The target is a bacterial ubiquitin-like domain-containing protein, or possibly one domain of it.

Target sequence: MRNIEPLDITATDVTGQNVVNVNALDREMTVRELLESLVPRMRLPPMGNGGRPLTYQARLEREGRHLHSSEVVGEALQTSDRIMLQPTIEAGGC

Starting nanobody (VHH), numbered sequentially along the chain: QVQLQESGGGLVQAGGSLRLSCAVSGITFSNYIMYWYRQAPGKQRELVAIIKTNGVTGYADSAKGRFTISRDNTKNTVYLQMDNLKPEDTAVYYCNAKNFDDNYWGQGTQVTVSS

A model of the two together, with the target as the first chain:
């Protein structure tokens, strides 16, 4: 059955106090594209100490796991899901 | 200052037609996905139709073949054409506008279909 329901989620930072609602996600979007949109909107720092770019990853609360950047949001997420954005210590592979 | 105002509801006999309109102000209308929802007494609100910013539409099974959503970005208005109405379509119909950051609702318009 085609799912026409909007995909709405909540995103937080590691403190849990920076909370944004994210509405009507494009189900074909990748997690990478989602995070690229969220980092600036949540005003998360793009650079770490020493001026190196930070890479962020999302932790999906419902499944207790980190999302891979290539996952498709419509396959990985459900409406009312909560993700936590956290920086990685070092930029890894893609 | 954002307003979504539904109109066009009313009483109609089964088999009849109504056209709902939702006039939108206070936002850049063309950037929002528009939805119609409905809620009958004692039931949960349910999605009826969606029209995306690029004009792609979708319908709940209960609406397919009878209802048509459209939008006119020059008039900041979304429409729901409802044909072959049935008593089961009786509900308050709500207009909803969403984008990445925002989620706005109208106050609803009553549609009553008598047998």
């Amino acid at each position: 059955m085609r799912n026409i329901e909007p995909l709405d989620i909540t995103a937080t930072d590691v403190t849990g106090q920076n909370v944004v609602n994210v509405n009507a996600l494009d189900r074909e979007m990748t997690v990478r594209e989602l995070l690229e949109s969220l980092v600036p909107r949540m005003r998360l720092p793009p650079m770490g100490n020493g001026g190196r770019p930070l890479t962020y990853q999302a932790r999906l609360e419902r499944e207790g796991r980190h999302l891979h950047s290539s996952e498709v949001v419509g396959e990985a997420l459900q409406t009312s899901d909560r993700i936590m954005l956290q920086p990685t210590i070092e930029a890894g592979g893609c | 200052q954002v307003q979504l105002q539904e109109s066009g509801g009313g009483l109609v006999q089964a088999g009849g037609s109504l056209r709902l309109s939702c006039a939108v102000s206070g936002i850049t209308f063309s950037n929002y996905i528009m939805y119609w929802y409905r809620q009958a007494p004692g039931k949960q609100r349910e999605l009826v139709a969606i029209i995306k910013t690029n004009g792609v539409t979708g319908y709940a099974d209960s609406a397919k073949g009878r209802f048509t959503i459209s939008r006119d970005n020059t008039k900041n208005t979304v429409y729901l054409q409802m044909d072959n109405l049935k008593p089961e379509d009786t509900a308050v119909y709500y207009c909803n506008a969403k984008n990445f950051d925002d989620n706005y609702w109208g106050q609803g318009t009553q549609v009553t279909v008598s047998s």

None of these binders has been made or assayed, and all structures and effects on binding are computed predictions.

The first candidate, G58S + F100I, is a predicted loss against the starting design, which serves as the reference. It gives the binder's Gly58 in CDR2 a small polar side chain and replaces the ring of Phe100 in CDR3 with a branched aliphatic group. Neither design is placed on the target with confidence, so contacts cannot explain the result.

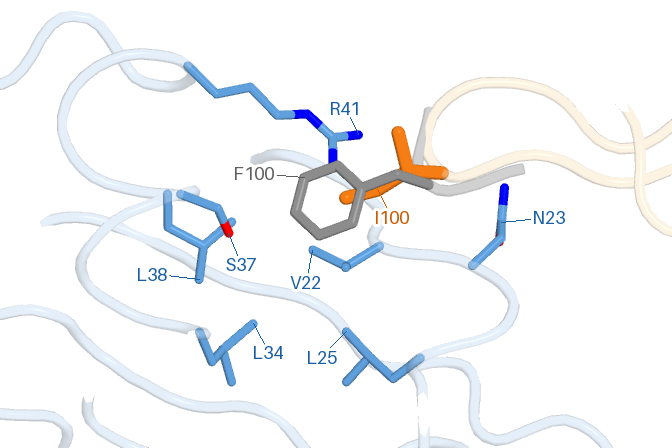
F100I near target Val22, Leu25, Leu38 and Arg41, with the old side chain in gray, the new one in orange and the target's residues in blue. Throughout, dashed lines are the polar contacts of just the one model drawn; some don't hold up in repeat predictions, and the text doesn't count them.

D102S leaves predicted binding about where it was. Serine removes a negative charge from CDR3 while keeping the position small and polar. The binding mode stays uncertain, and the change is not carried forward.

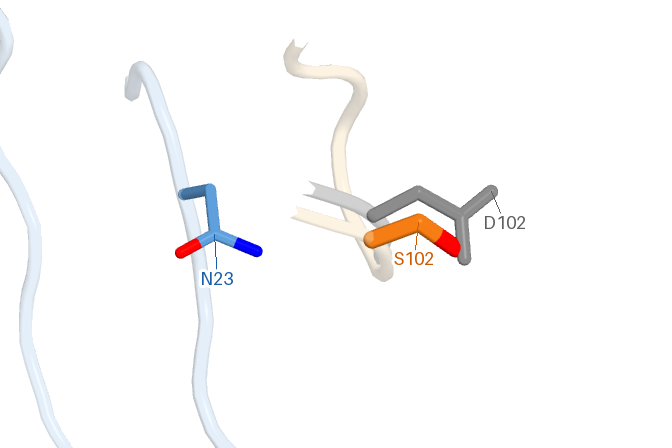
D102S, shown with target Asn23.

With N99Y, the nanobody is less likely to bind, by the model. A small amide in CDR3 becomes a large aromatic side chain, which offers more surface for packing but does not lead to a well-defined complex. The reference keeps Asn99.

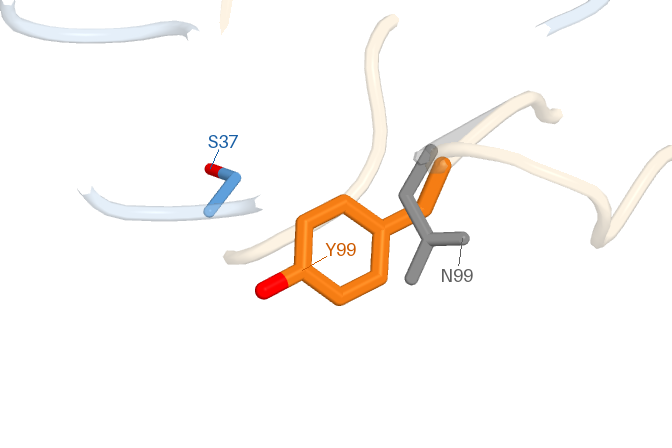
N99Y and target Ser37, with the old binder superimposed on the new pose.

K98L + F100M is a poorer predicted binder than the reference. Both changes lie in CDR3, where leucine removes a positive charge and methionine puts a flexible chain in place of a rigid ring. No reliable contacts are available to show which matters more.

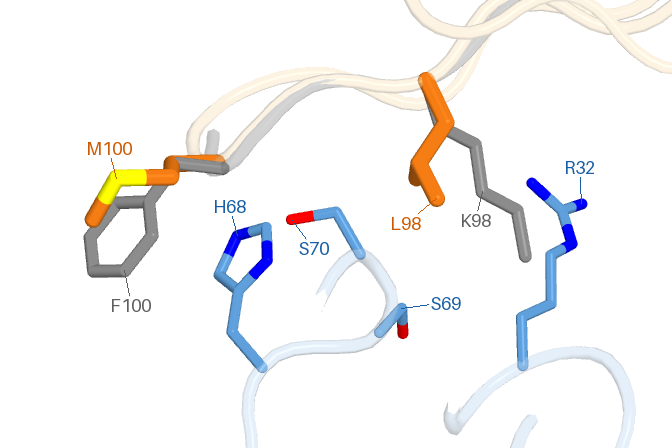
K98L + F100M and target Arg32, His68, Ser69 and Ser70, with the old binder superimposed on the new pose.

N103R gives a predicted loss. It places a long, positively charged side chain near the end of CDR3, where the reference has a short, neutral one. The model cannot say where either residue meets the target, so the cause is unresolved.

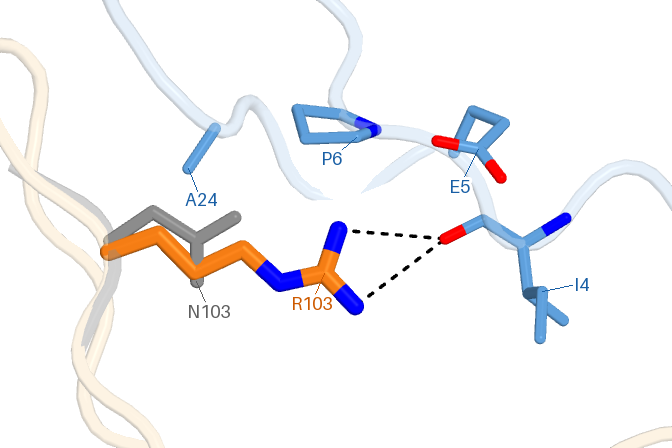
N103R and target Ile4, Glu5, Pro6 and Ala24, with the old binder superimposed on the new pose.

The pair I33R + D101K makes the binder less likely to bind, by the model. Arginine replaces a hydrophobic residue in CDR1, and lysine reverses a charge in CDR3. The loops become considerably more positive, but the nanobody still has no settled position on the target.

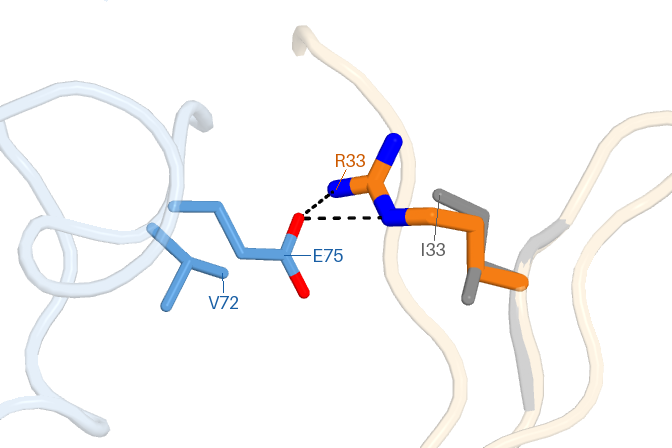
I33R and target Val72 and Glu75, with the old binder superimposed on the new pose.

Y35H + F100Y also yields a poorer predicted binder. The ring at position 35 in CDR1 becomes smaller and more polar, and the ring at position 100 acquires a hydroxyl. The docking is too uncertain to tie the result to either change.

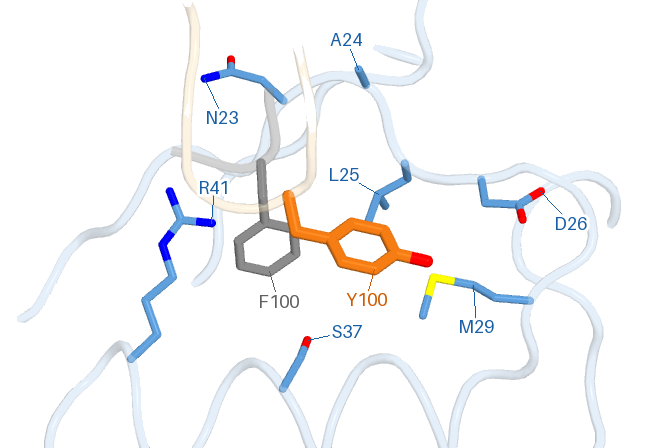
F100Y near target Asn23, Leu25, Asp26, Met29, Ser37 and Arg41.

For F100P, the result is a predicted loss. Proline removes the aromatic ring, restricts the CDR3 backbone and takes away an amide hydrogen that could donate a hydrogen bond. Any of these could be costly, and without a dependable structure they cannot be told apart.

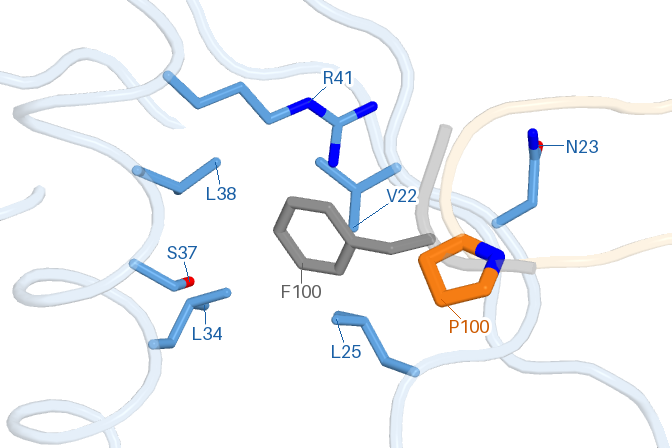
F100P near target Val22, Asn23, Leu25, Leu34 and Leu38.

Y59A + D101K is less likely to bind than the reference, by the model. Alanine strips a large side chain from CDR2, while lysine again reverses the charge of the binder's Asp101. Both candidates with Lys101 fare worse, but each carries a second change and neither gives trustworthy contacts, so lysine cannot be singled out.

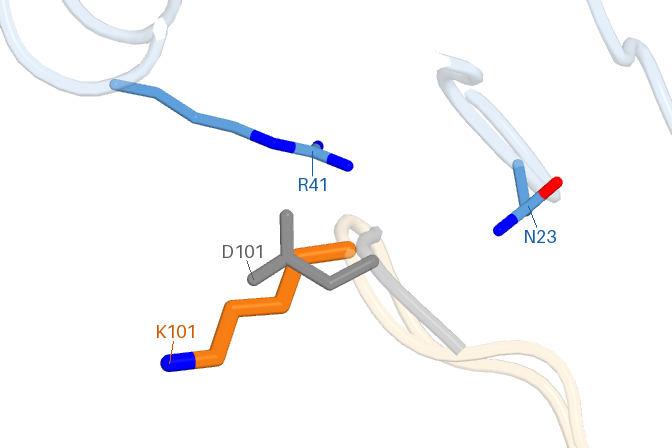
D101K, shown with target Asn23 and Arg41.

Y35H on its own produces a predicted loss. Histidine at this CDR1 position is therefore unfavorable even without the accompanying F100Y. The interface remains undefined and offers no structural explanation.

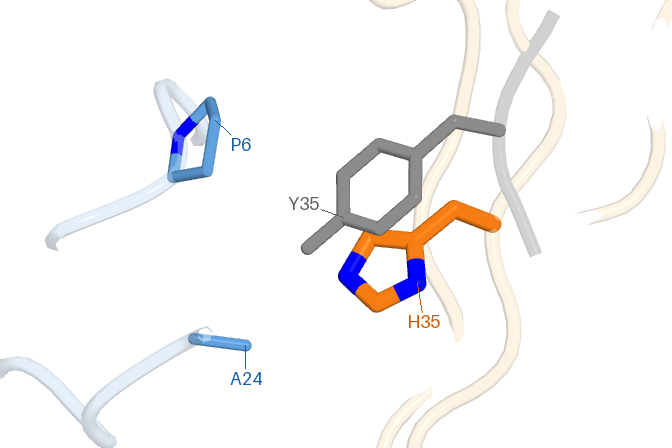
Y35H beside target Pro6 and Ala24.

Y35W makes a poorer predicted binder as well. Tryptophan enlarges the ring system where histidine shrinks it, and again no convincing complex emerges. Neither aromatic replacement improves on the binder's Tyr35, which stays in the reference.

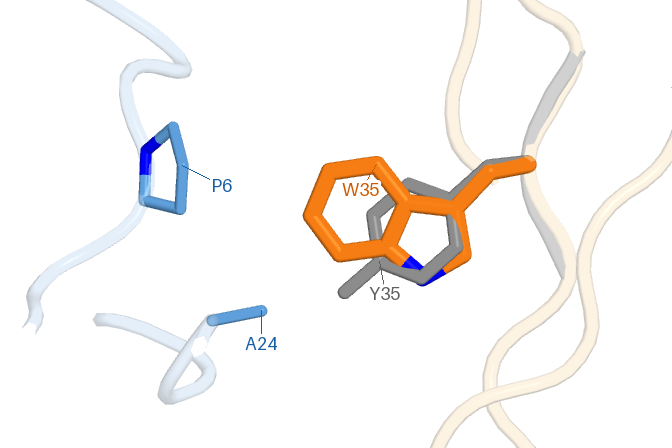
Y35W and target Pro6 and Ala24, with the old binder superimposed on the new pose.

F100I, now without G58S, is a predicted loss. Isoleucine keeps the position hydrophobic but is smaller than phenylalanine and lacks its flat face. This suggests that hydrophobicity alone is not enough here, although there are no firm contacts to support the inference.

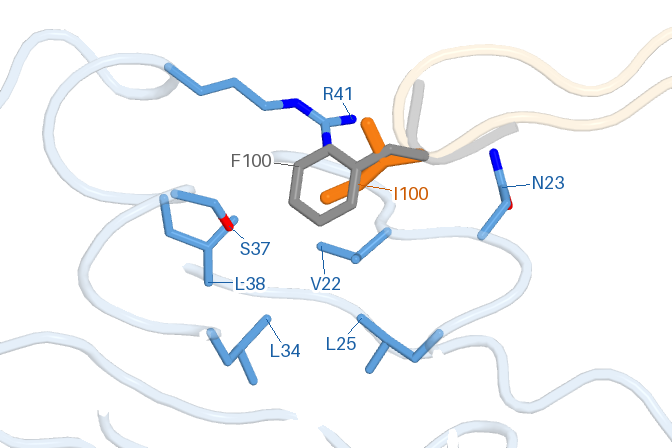
F100I near target Val22, Leu25, Leu34, Leu38 and Arg41.

With F100Y + D102N, binding becomes less likely, by the model. The changes add a hydroxyl to the CDR3 ring and neutralize a nearby acid, and the orientation on the target is still unresolved. Because removing that charge with D102S makes little difference, tyrosine is the more plausible cause, though it is not tested alone.

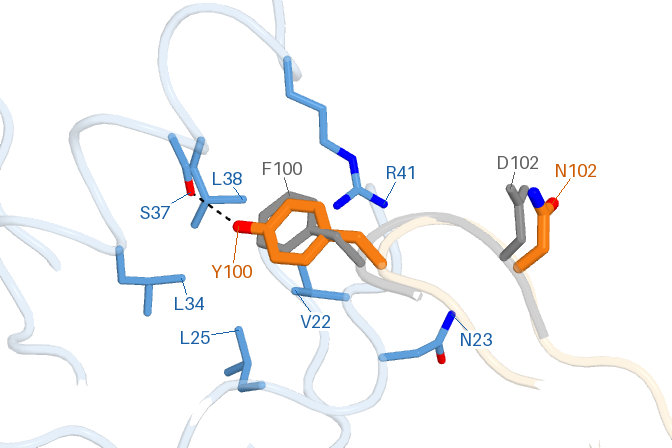
F100Y + D102N near target Val22, Asn23, Leu25, Ser37 and Arg41.

Y35I + F100W delivers a predicted gain and becomes the new reference. Where the starting design has no reliable placement, this candidate has a defined interface. The binder's Trp100 packs against target Val22 on a strand, Leu25 in a loop, and Ser37, Leu38 and Arg41 on a helix. It also forms a backbone-to-backbone hydrogen bond with target Asn23 and a further backbone hydrogen bond to the same residue. In CDR1, Ile35 rests against target Pro6.

The broad indole ring plausibly suits this largely hydrophobic patch because it can span the strand and the helix, while the hydrogen bonds hold the loop in register. The compact, nonpolar isoleucine is a reasonable partner for a proline ring. Neither change is tested alone, so the credit belongs to the pair.

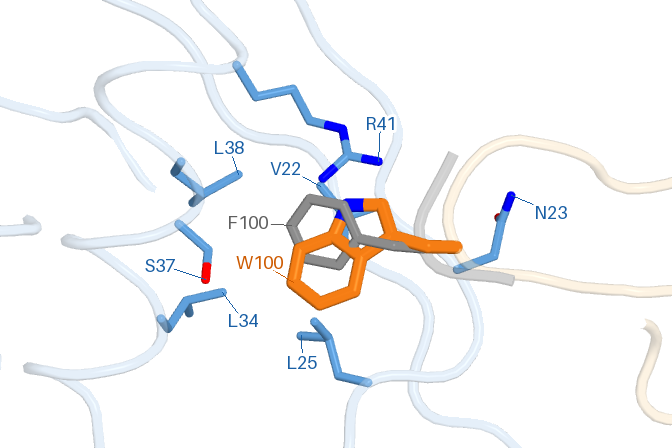
F100W near target Val22, Asn23, Leu25, Ser37, Leu38 and Arg41.

K98V + W100Y results in a predicted loss. In the reference, the binder's Lys98 lies against target Pro6, Asp8, Asn23 and Ala24 and forms a salt bridge with Asp8, while Trp100 covers the hydrophobic patch. With valine and tyrosine in their places, the model no longer finds a dependable binding mode. Valine cannot form the salt bridge, and tyrosine has a smaller ring with a polar tip. Every candidate with Tyr100 fares worse, which casts suspicion on that residue, but the two effects are not separated.

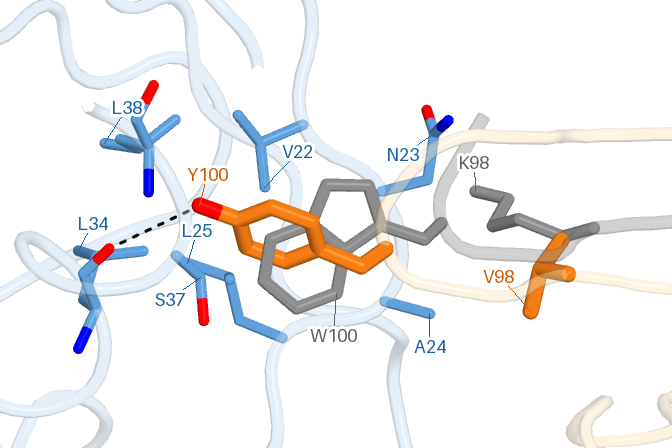
K98V + W100Y near target Val22, Asn23, Ala24, Leu25 and Leu38.

K98P is a better predicted binder and takes over as the reference. Of the contacts made by the binder's Lys98, proline keeps only the one with target Ala24, giving up those with Pro6, Asn23 and Asp8, including the salt bridge. New packing appears elsewhere: the binder's Ile33 meets target Ala24, Trp100 reaches Met29, and Asn103 settles against Asn23.

The salt bridge is thus dispensable in this design. Proline may stiffen CDR3 in a shape that fits the target, or removing the long lysine may let neighboring residues approach more closely. Shortening the side chain is not a general remedy, since the candidates with leucine or valine here, each with a second change, are predicted losses.

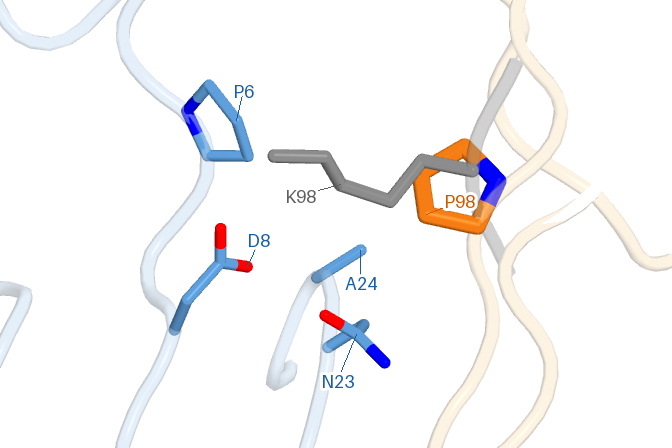
K98P beside target Pro6, Asp8, Asn23 and Ala24.

N99Y + D101L brings a large predicted gain, and both changes are carried into the reference. The binder's Asp101 forms a salt bridge with target Arg41, whereas Leu101 packs against Arg41 as well as the strand residues Val20 and Val22. Position 99 stays peripheral, with asparagine grazing target Asn23 and tyrosine making only light contact with Asn23 and Arg41.

Leucine probably extends the hydrophobic surface covered by Trp100, using the nonpolar part of the arginine side chain as a packing partner. That could outweigh an ion pair, whose formation requires both charges to shed water. The contacts point to position 101, but no candidate isolates D101L. The earlier loss with N99Y alone comes from a different background and does not settle its role here.

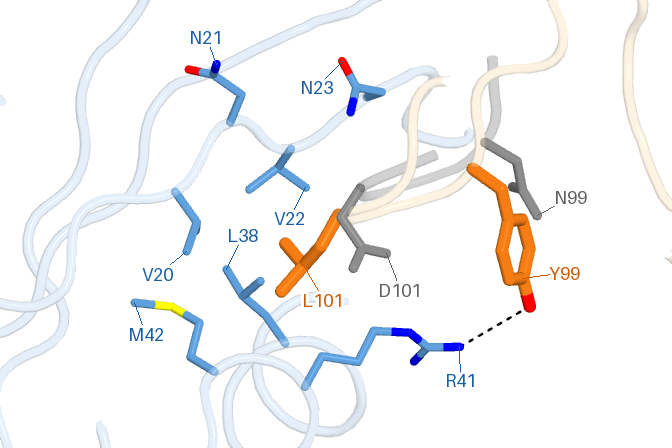
N99Y + D101L near target Val20, Val22, Asn23, Leu38 and Arg41.

Y99K + L101F is less likely to bind than this reference, by the model. The binder's Lys99 only brushes target Asn23 and Ala24, so it remains as marginal as the tyrosine. Phe101 keeps leucine's contacts with target Val20, Val22 and Arg41 and adds Leu38, but the neighboring Trp100 loses its packing against Leu38 and Arg41.

The larger ring appears to compete with tryptophan for the same part of the helix, so a contact gained at one position comes at the expense of another. The positive charge of Lys99 may also contribute. The reference retains Tyr99 and Leu101.

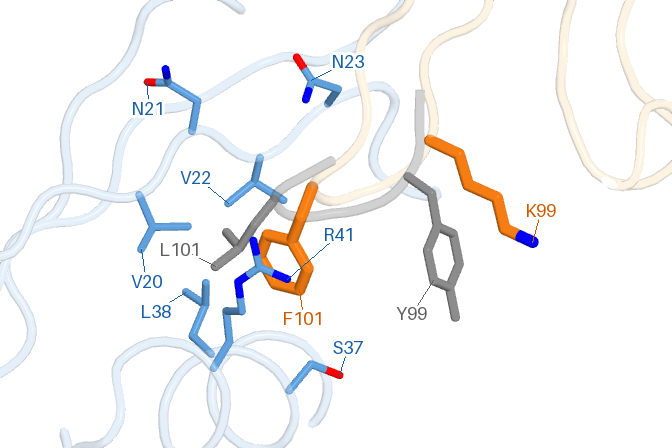
Y99K + L101F near target Val20, Val22, Asn23, Leu38 and Arg41.

W100F + L101T incurs a large predicted loss and is not adopted. The binder's Phe100 preserves the backbone hydrogen bonding to target Asn23 and packs against Val22, Leu25, Leu34, Ser37, Leu38 and Arg41, as tryptophan does in the reference, but it falls short of Met29. Thr101 forms a hydrogen bond with target Arg41 and gives up leucine's packing against Val20, Val22 and Arg41.

Both changes reduce the nonpolar surface presented to the target, which is the likely reason for the decline, though their shares are unknown. As with Asp101, a polar link to Arg41 seems a poor substitute for covering the valines.

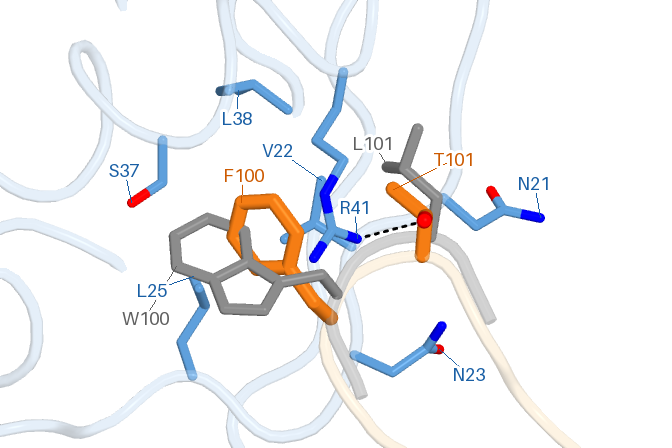
W100F + L101T near target Val22, Asn23, Leu25, Leu38 and Arg41.

The best design overall carries Y35I + K98P + N99Y + F100W + D101L. It is a far better predicted binder than the starting nanobody, and its interface is modelled with confidence.

Final sequence: QVQLQESGGGLVQAGGSLRLSCAVSGITFSNYIMIWYRQAPGKQRELVAIIKTNGVTGYADSAKGRFTISRDNTKNTVYLQMDNLKPEDTAVYYCNAPYWLDNYWGQGTQVTVSS

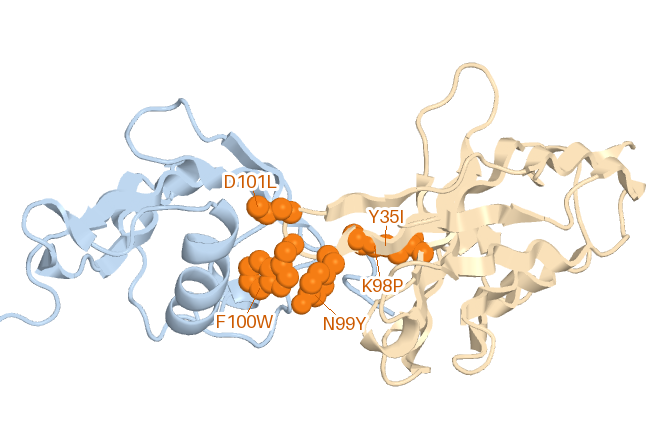
The whole final complex, with the target in pale blue, the binder in pale orange and the side chains that differ from the start as orange spheres.

For this target, the predictions favor a CDR3 that lays hydrophobic side chains between the strand bearing Val20 and Val22 and the helix bearing Leu34, Leu38 and Arg41. Binder position 100 is central and is best served by tryptophan, which also reaches target Leu25 and Met29. Position 101 favors a medium-sized aliphatic residue such as leucine, large enough to cover the valines without crowding the tryptophan. The polar anchor is target Asn23, which takes part in backbone hydrogen bonds with the binder's Trp100 and Asp102 and packs against Asn103.

Around this core, the preferred side chains are compact and nonpolar. The binder's Pro98 and Ile33 sit against target Ala24, Ile35 against Pro6, and framework Leu47 against Ile4 and Glu5. Position 99 makes little contact, and its preference is uncertain.

The predictions argue against smaller side chains at binder position 100, against bulky rings or polar residues at 101, and against histidine or tryptophan at 35, although much of this evidence comes from paired changes or uncertain structures. They give no reason to protect the salt bridges to target Asp8 and Arg41, since each is given up in a step that improves predicted binding and adds nonpolar packing.